User: How does a small helical binder grip a surface where hydrophobic side chains lie among charged ones? My target is a GAF domain-containing protein from an unclassified Frankia, and my minibinder has 66 residues.

Target: MRKLGRIETDIEEAMSGGGPRWPRPAEVREAGRRRHAAPVPDVLLSLDEEYGAVLALLDRSAAIERMVVGAPESAGVDMAWVGEPAGVDQIVLGRGVNMATEVLNGIVVPVGAGLGGKVLTARRPLWVSDYYGSSEITHDFAPQAAAEGIKAMIAVPIMHDGRVLGVLYGANRSWTQFGDRSVQALERMAARMATAQIVAERTQHAADVAAHEERRRLALELHDSVGAMLFTLGAGIRSLG

Starting binder: MSRKERFVDAVFRFYAREIFPNAESFDEAEEIFGFILEGMPEEGRKRAIEIYREVEAEVKAERAAA

Modelled complex:
């Protein structure tokens, strides 16, 4: 797993540098007073902010939101959204594509509730041509579906190595008999989402470890630089006086 | 090259190296990496693509040698 070591090495090379020339004692006292409030915490906070912004590009929720944008065109559905796991035995629905409202965003769907909740246990694609007329699902979210004009719905699990990572939904505002083409397109997209999510999680973890180690090294370098400055200042004072 | 730029390069390189073992093909790997590019400012996309192509070539060479 030399990948972590390579990230750490790159950060170390960026942080190396020489010591400054030492100011006279009065300058140190004034500078220290004006800057004592923040020098070490500000530097470490700034470094965390820089790395945090980069790591946000790999946020798995944001990646899924970007990937779902293509689902209507590739699967031939009017709209699409994803539910991600939230605690035990439930998912939370995210922002969808081609939605007329925000009513689905943030809905908690327990196992067994509605089409997506049924997919969580069935672990295979499920669909209904007429959401409201189907006896195969519960209708816990019928008001929200109606507000979006949803008539037909399809859901597929997002899975990697037997672990359910979420549910990918598609829906149409008209009665639809979903066929193999739409099902397979959504399944292919769900597989890509699963891969992207797993890789993003691993990369996030590795980058977090590397950023933490670099913060520790920067703090140690600052400590050593201040120590050398105080030692040199002490020697200079003796020679003057 | 700044410390942030080196960190960004290392992160994208690690990400690219994790995609290929988990993708079914080089075409699928490229599609997945494309979603990261969509989230980036345009000024960083060229560098991200360069890194991706470097890693792709390394992986192809490694698999050819195995």
């Amino acid at each position: 797993m030399r990948k972590l070591g390579r990230i750490e090495t790159d950060i170390e090379e960026a942080m190396s540098g020489g010591g400054p020339r030492w100011p006279r004692p009065a300058e140190v006292r004034e500078a220290g007073r004006r800057r004592h409030a923040a020098p070490v915490p500000d530097v470490l906070l700034s470094l965390d902010e820089e790395y945090g912004a980069v790591l946000a590009l790999l946020d798995r929720s944001a990646a899924i939101e970007r990937m779902v944008v293509g689902a209507p065109e590739s699967a031939g559905v009017d709209m699409a959204w994803v539910g991600e796991p939230a605690g035990v035995d439930q998912i939370v629905l995210g922002r969808g594509v081609n939605m007329a409202t925000e009513v689905l965003n943030g809905i908690v769907v327990p196992v067994g509730a509605g089409l997506g909740g049924k997919v969580l246990t069935a672990r295979r694609p499920l669909w209904v041509s007429d959401y409201y007329g189907s006896s195969e699902i519960t209708h816990d979210f019928a008001p929200q579906a109606a507000a979006e004009g949803i008539k037909a719905m399809i859901a597929v699990p997002i899975m990697h190595d037997g672990r359910v990572l979420g549910v990918l939904y598609g829906a149409n505002r008209s009665w639809t008999q979903f066929g193999d083409r739409s099902v397979q397109a959504l399944e292919r997209m769900a597989a890509r989402m699963a891969t992207a999510q797993i890789v993003a999680e691993r990369t996030q973890h590795a980058a977090d470890v590397a950023a933490h180690e670099e913060r520790r090294r920067l703090a140690l370098e600052l400590h050593d630089s201040v120590g050398a400055m105080l030692f040199t200042l002490g020697a200079g004072i003796r020679s003057l006086g | 090259m700044s410390r942030k730029e080196r960190f960004v390069d290392a992160v994208f390189r690690f990400y690219a190296r994790e995609i290929f073992p988990n993708a079914e093909s080089f075409d699928e790997a490229e599609e997945i990496f494309g979603f990261i590019l969509e989230g980036m400012p345009e000024e960083g996309r060229k560098r991200a693509i360069e890194i991706y192509r470097e890693v792709e070539a390394e992986v192809k060479a490694e698999r050819a040698a195995a």

Expert: Every structure and binding effect here is computed, and none of these binders has been made or measured. Each design is compared with its parent, the best sequence up to that point.

User: Before I put p.Tyr15Val on the order sheet, does it hurt binding?

Expert: Yes, predicted binding suffers. Tyr15, on the binder's first helix, rests against target Leu58, Val199, Ala200 and Thr203. Valine keeps only Val199 and Thr203, and the binder shifts. It is probably too short to span this patch, so tyrosine stays.

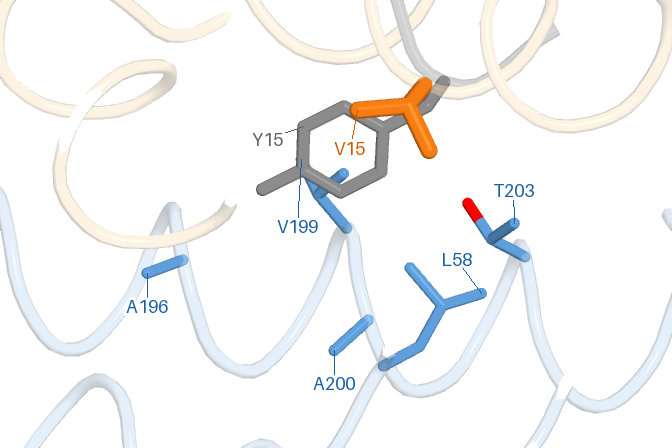
The p.Tyr15Val edit, with the old side chain gray, the new one orange, and target residues including Leu58, Val199 and Thr203 blue. Each close-up shows one of several predicted models, with close polar atoms joined by dashes; a bond that most other predictions lack is treated as absent in the text.

User: Does the binder bind better with p.Arg6Phe?

Expert: No, it is predicted to bind about the same. First-helix Arg6 touches target Ala14, while phenylalanine finds no lasting partner in the shifted pose. That contact seems to matter little, and the parent is unchanged.

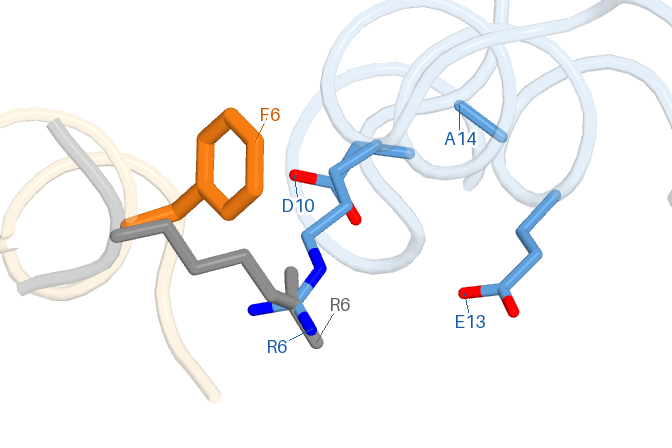
The p.Arg6Phe edit near target Asp10, Glu13 and Ala14.

User: In what direction, if any, would p.Val8Ala move binding?

Expert: Upward, in the prediction, making this the new parent. Either side chain meets target Val54 from the first helix, but with alanine the binder resettles. Its Arg3, Lys4 and Phe7 gain contacts with target Tyr51, Val54 and Leu55, respectively. A smaller side chain may let the helix seat more snugly.

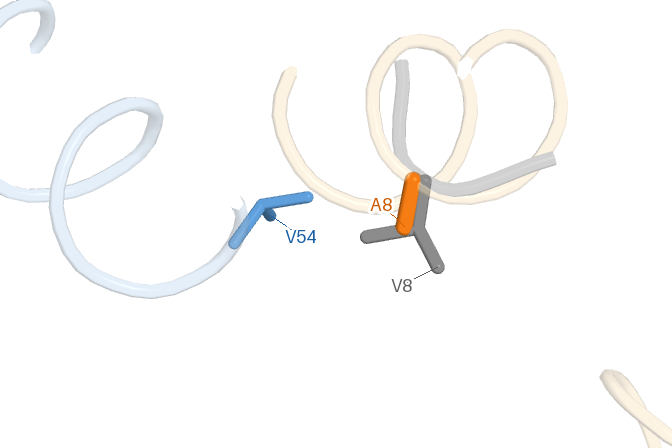
The p.Val8Ala edit beside target Val54.

User: Would p.Glu31Gly hurt binding?

Expert: No, it is computed to be essentially neutral and is not kept. Second-helix Glu31 forms a salt bridge with target Arg192, which glycine hardly reaches. Binder Phe35 trades target Arg66 for Arg192, perhaps offsetting the loss.

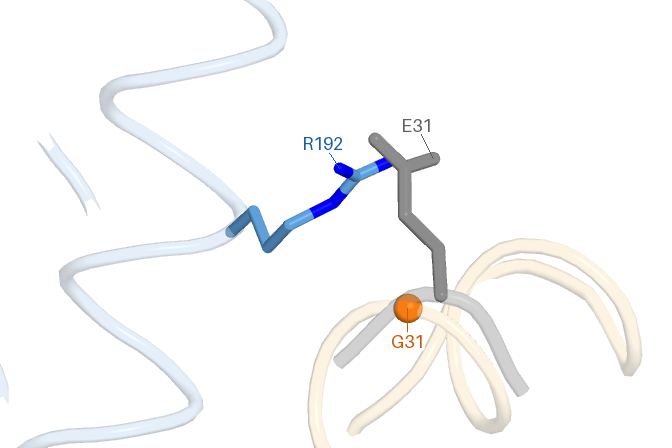
The p.Glu31Gly edit beside target Arg192.

User: Is binding better with p.Phe7Leu?

Expert: No, it is predicted to be worse. First-helix Phe7 nestles among target Ile7, Tyr51, Val54, Leu55, Ala207 and Ala211. Leucine retains only Tyr51, and binder Arg3 and Lys4 lose contacts as the pose moves. The broad ring apparently fills space that leucine cannot.

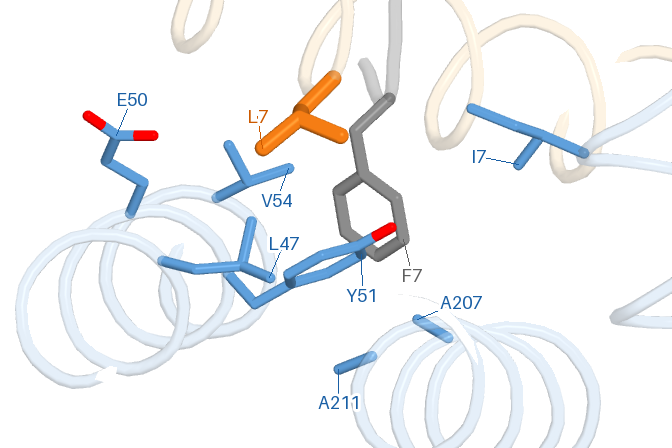
The p.Phe7Leu edit among target Tyr51, Val54, Ala207 and Ala211.

User: Which way would p.Phe12Arg move binding?

Expert: Sharply downward, according to the prediction. First-helix Phe12 lies against target Leu57. Putting a charge beside that hydrocarbon is plausibly costly, but the variant has no reliable placement from which to read new contacts.

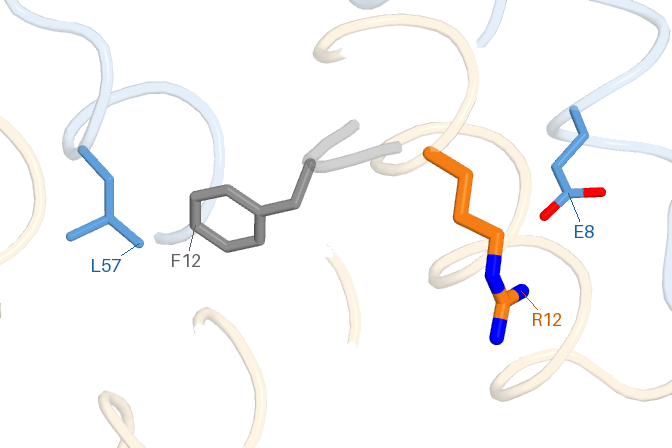
The p.Phe12Arg variant overlaid on the parent's pose, near target Glu8 and Leu57.

User: Before I order p.Asn22Glu, does it harm binding?

Expert: No, it is actually predicted to help, and it joins the parent. First-helix Asn22 has a backbone hydrogen bond with target Thr195. Glutamate still touches Thr195, while hydrogen-bonding to target His160 and forming a salt bridge with target Arg202. Its reach and negative charge seem to suit these partners, outweighing losses such as the salt bridge between binder Arg13 and target Glu8.

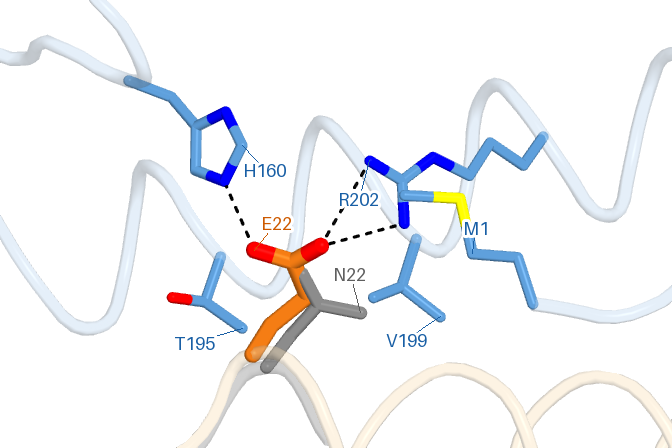
The p.Asn22Glu edit with target His160, Thr195 and Arg202.

User: Does p.Arg3Ile/p.Val11Asn improve binding?

Expert: No, modelled binding is far worse. Both edits lie on the first helix, and the pose shifts. Isoleucine keeps contact with target Leu47 and Tyr51 but loses arginine's hydrogen bond to target Ser46 and salt bridge with target Glu50. Where valine meets target Val54, asparagine sets a polar amide against Val54 and Leu58. Either change could be costly, and this design cannot separate them.

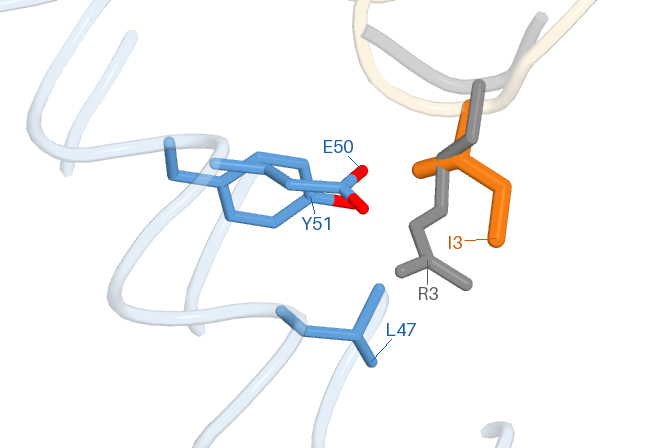
The p.Arg3Ile edit near target Leu47, Glu50 and Tyr51, with the parent overlaid on the new pose.

User: In what direction would p.Phe7Trp take binding?

Expert: Neither; predicted binding stays put, and phenylalanine remains. Tryptophan keeps target Tyr51, Val54 and Ala211, exchanging the other contacts for target Pro20, Trp22, Ala210 and Glu214. The binder shifts, apparently accommodating the larger ring without net benefit.

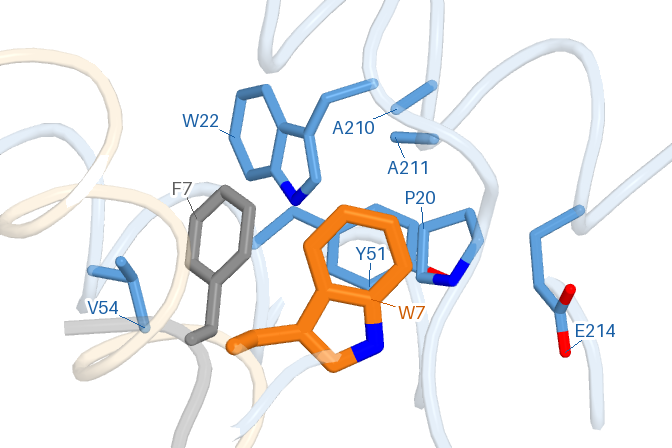
The p.Phe7Trp edit among target Pro20, Trp22, Tyr51 and Glu214.

User: If I order p.Arg3Tyr, does binding suffer?

Expert: Yes, it is expected to weaken. Tyrosine still lies against target Leu47 and Tyr51, even hydrogen-bonding to the latter, but arginine's links to target Ser46 and Glu50 vanish. Isoleucine loses the same links, suggesting that they matter here.

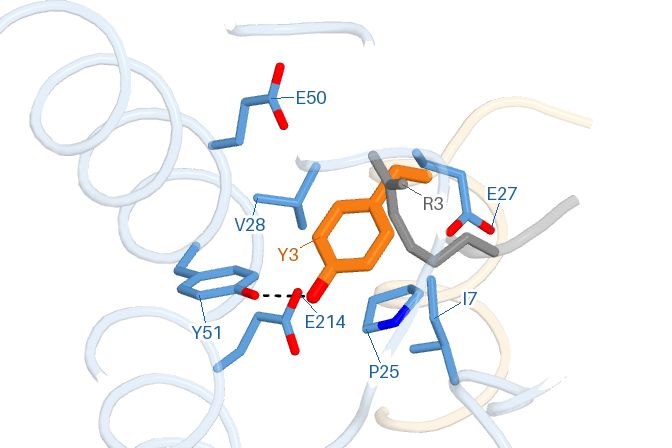
The p.Arg3Tyr edit near target Glu50 and Tyr51.

User: Does the binder hold on better with p.Glu28Phe/p.Ile36Phe?

Expert: Yes, predicted binding improves, and both second-helix edits enter the parent. Phe28 keeps glutamate's contact with target Arg192 and adds Thr195. Binder Ile36 only grazes target Leu57, Leu58 and Arg66, whereas Phe36 settles against both leucines. Fuller hydrophobic packing is a likely reason, though neither edit can be credited alone.

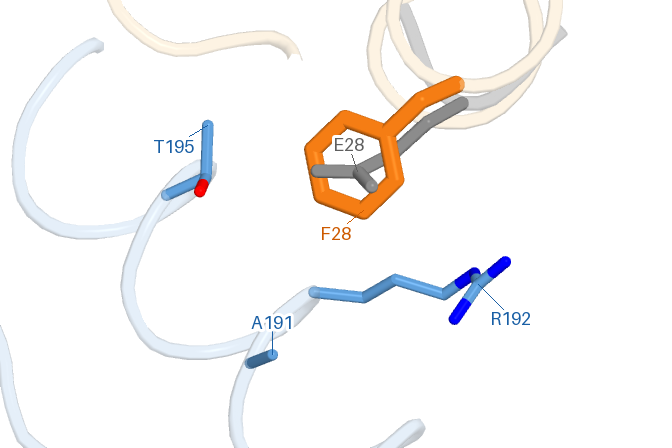
The p.Glu28Phe edit beside target Ala191, Arg192 and Thr195.

User: Where would p.Phe36Tyr move binding?

Expert: Far downward, in the prediction. Phenylalanine's packing against target Leu57 and Leu58 gives way to glancing contacts with Leu57, Asp59, Ala63 and Arg66 as the binder moves. The added hydroxyl probably fits poorly against leucine side chains, which cannot hydrogen-bond with it.

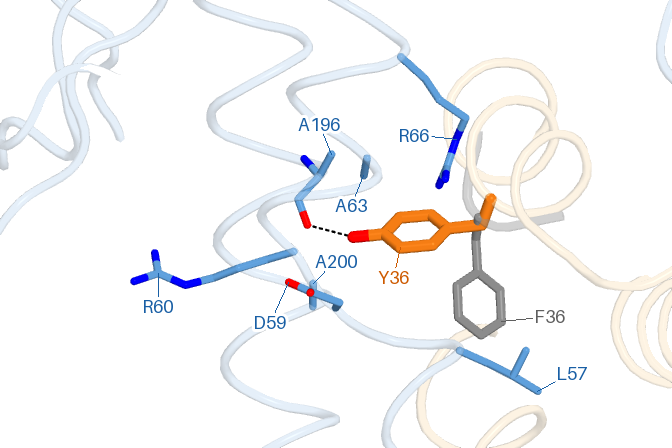
The p.Phe36Tyr edit near target Leu57, Asp59 and Arg66, with the parent overlaid on the new pose.

User: Before p.Phe7Tyr goes on the order sheet, does it hurt?

Expert: Yes, computed binding suffers. Tyrosine keeps most of the ring's contacts and adds a hydrogen bond to the backbone of target Ala207, but loses target Leu55 in a shifted pose. The new bond may not repay the altered packing and the cost of stripping water from the hydroxyl.

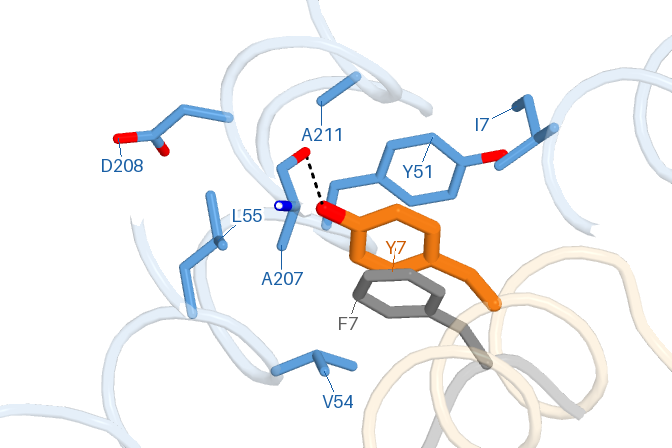
The p.Phe7Tyr edit among target Tyr51, Leu55 and Ala207.

User: Is binding stronger with p.Ala8Met/p.Glu18Asp?

Expert: No, it is predicted to be much weaker. In the parent's first helix, Ala8 meets target Val54, while Glu18 touches target Val199 and pairs with target Arg202. Methionine might crowd the interface, and aspartate might fall short of its partner. With no dependable pose for this double variant, both ideas remain conjecture.

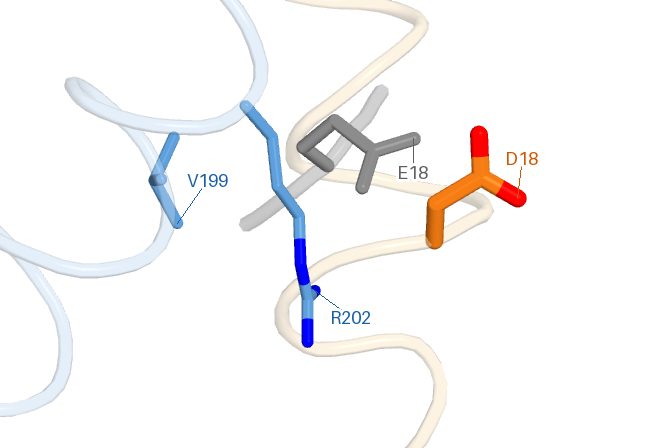
The p.Glu18Asp edit near target Val199 and Arg202, with the variant overlaid on the parent's pose.

User: Which way, if any, does p.Phe14Lys/p.Glu38Asp move binding?

Expert: Predicted binding holds about level, so the parent stands. First-helix Phe14 touches target Arg202, Thr203 and Ala206, and lysine keeps the latter two, presumably through its hydrocarbon stem. On the second helix, either acid at position 38 merely brushes target Arg66.

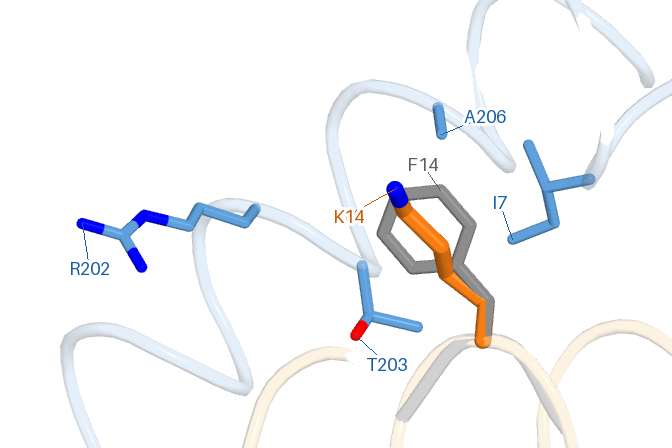
The p.Phe14Lys edit near target Arg202, Thr203 and Ala206, with the parent overlaid on the new pose.

User: Would ordering p.Phe7Ile cost me any binding?

Expert: Yes, modelled binding drops. Isoleucine holds target Tyr51 and Val54 but loses Leu55, Ala207 and Ala211, and the binder shifts. Like leucine, it seems to offer hydrophobicity without enough reach.

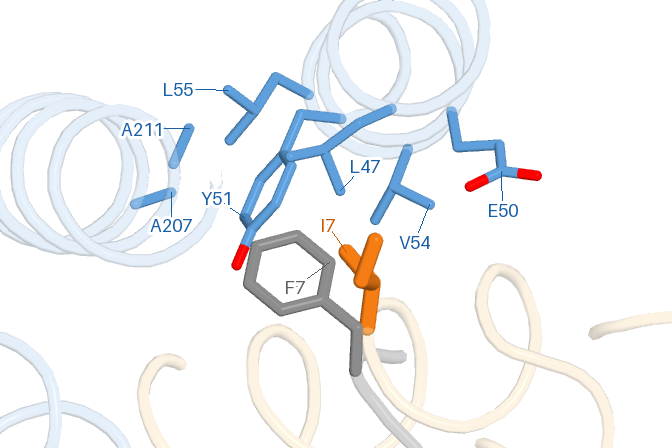
The p.Phe7Ile edit among target Tyr51, Val54, Leu55 and Ala211.

User: Does the binder do better with p.Phe36Arg?

Expert: No, its predicted binding is far worse. Arginine gives up the snug contact with target Leu57 and Leu58 and only skims Leu57, Asp59, Ser61 and Ala62. As the pose changes, binder Tyr15 loses target Leu58 and binder Glu22 loses target His160. Together with tyrosine's result, this suggests that polar groups are unwelcome here.

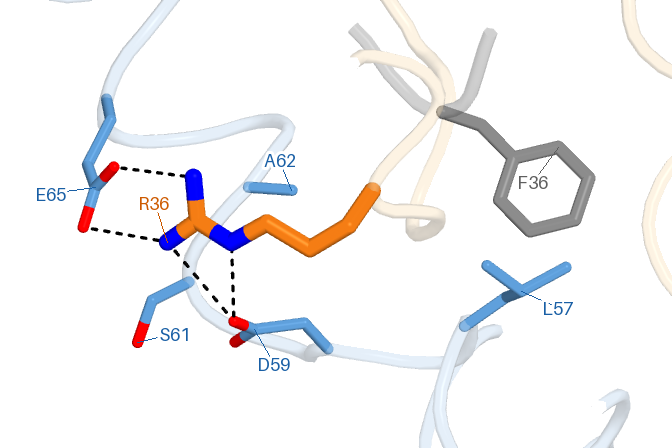
The p.Phe36Arg edit near target Leu57, Asp59 and Ser61, with the parent overlaid on the new pose.

User: In what direction would p.Phe7Tyr/p.Tyr15Leu move binding?

Expert: Downward, as computed. Binder Tyr7 again gains the hydrogen bond to target Ala207 and loses Leu55. Binder Leu15, like valine, keeps target Val199 and Thr203 but misses Leu58 and Ala200. Since p.Phe7Tyr is unfavorable by itself, leucine's share is uncertain.

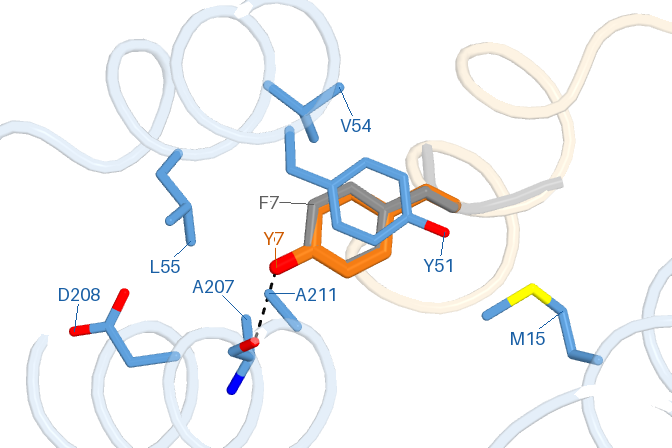
The p.Phe7Tyr edit near target Tyr51, Leu55 and Ala207, with the parent overlaid on the new pose.

User: Which design ranks highest overall?

Expert: The one carrying p.Val8Ala/p.Asn22Glu/p.Glu28Phe/p.Ile36Phe. It is predicted to bind far better than the start, with a confidently modelled interface.

Its sequence: MSRKERFADAVFRFYAREIFPEAESFDFAEEIFGFFLEGMPEEGRKRAIEIYREVEAEVKAERAAA

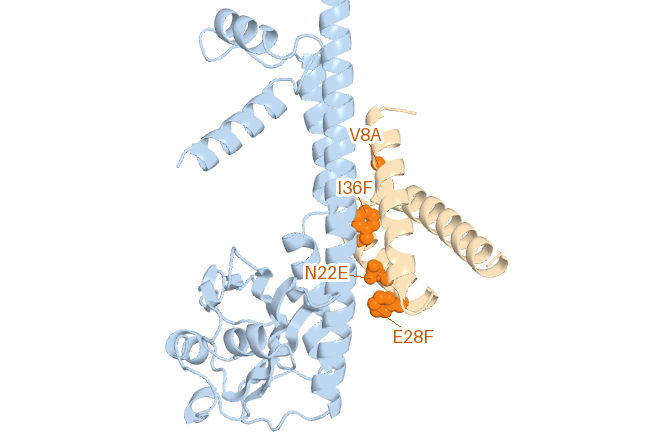
The whole complex, with the target pale blue, the binder pale orange, and side chains that differ from the start as orange spheres.

User: So what does this target want from a binder?

Expert: The predictions favor a hydrophobic center built on aromatic rings. Binder Phe7 reaches from target Tyr51, Val54 and Leu55 to Ala207 and Ala211. Binder Tyr15 spans target Leu58, Val199, Ala200 and Thr203. Binder Phe12 and Phe36 cover target Leu57, with Phe36 also meeting Leu58, and a small alanine at binder position 8 suits target Val54. Binder Phe28 is favored in company with Phe36, though its own contribution is unknown.

Around that center, they favor matched charges, with binder Arg3 facing target Glu50, binder Glu18 and Glu22 facing target Arg202, and Glu22 also reaching target His160. Binder positions 6, 14, 31 and 38 look more tolerant, at least of the edits considered.

They argue against polar groups at binder position 36, arginine at 12, shortening Tyr15, losing the charge at 3, and probably adding bulk at 8. At position 7, tryptophan is tolerated, but leucine, isoleucine and tyrosine all weaken predicted binding.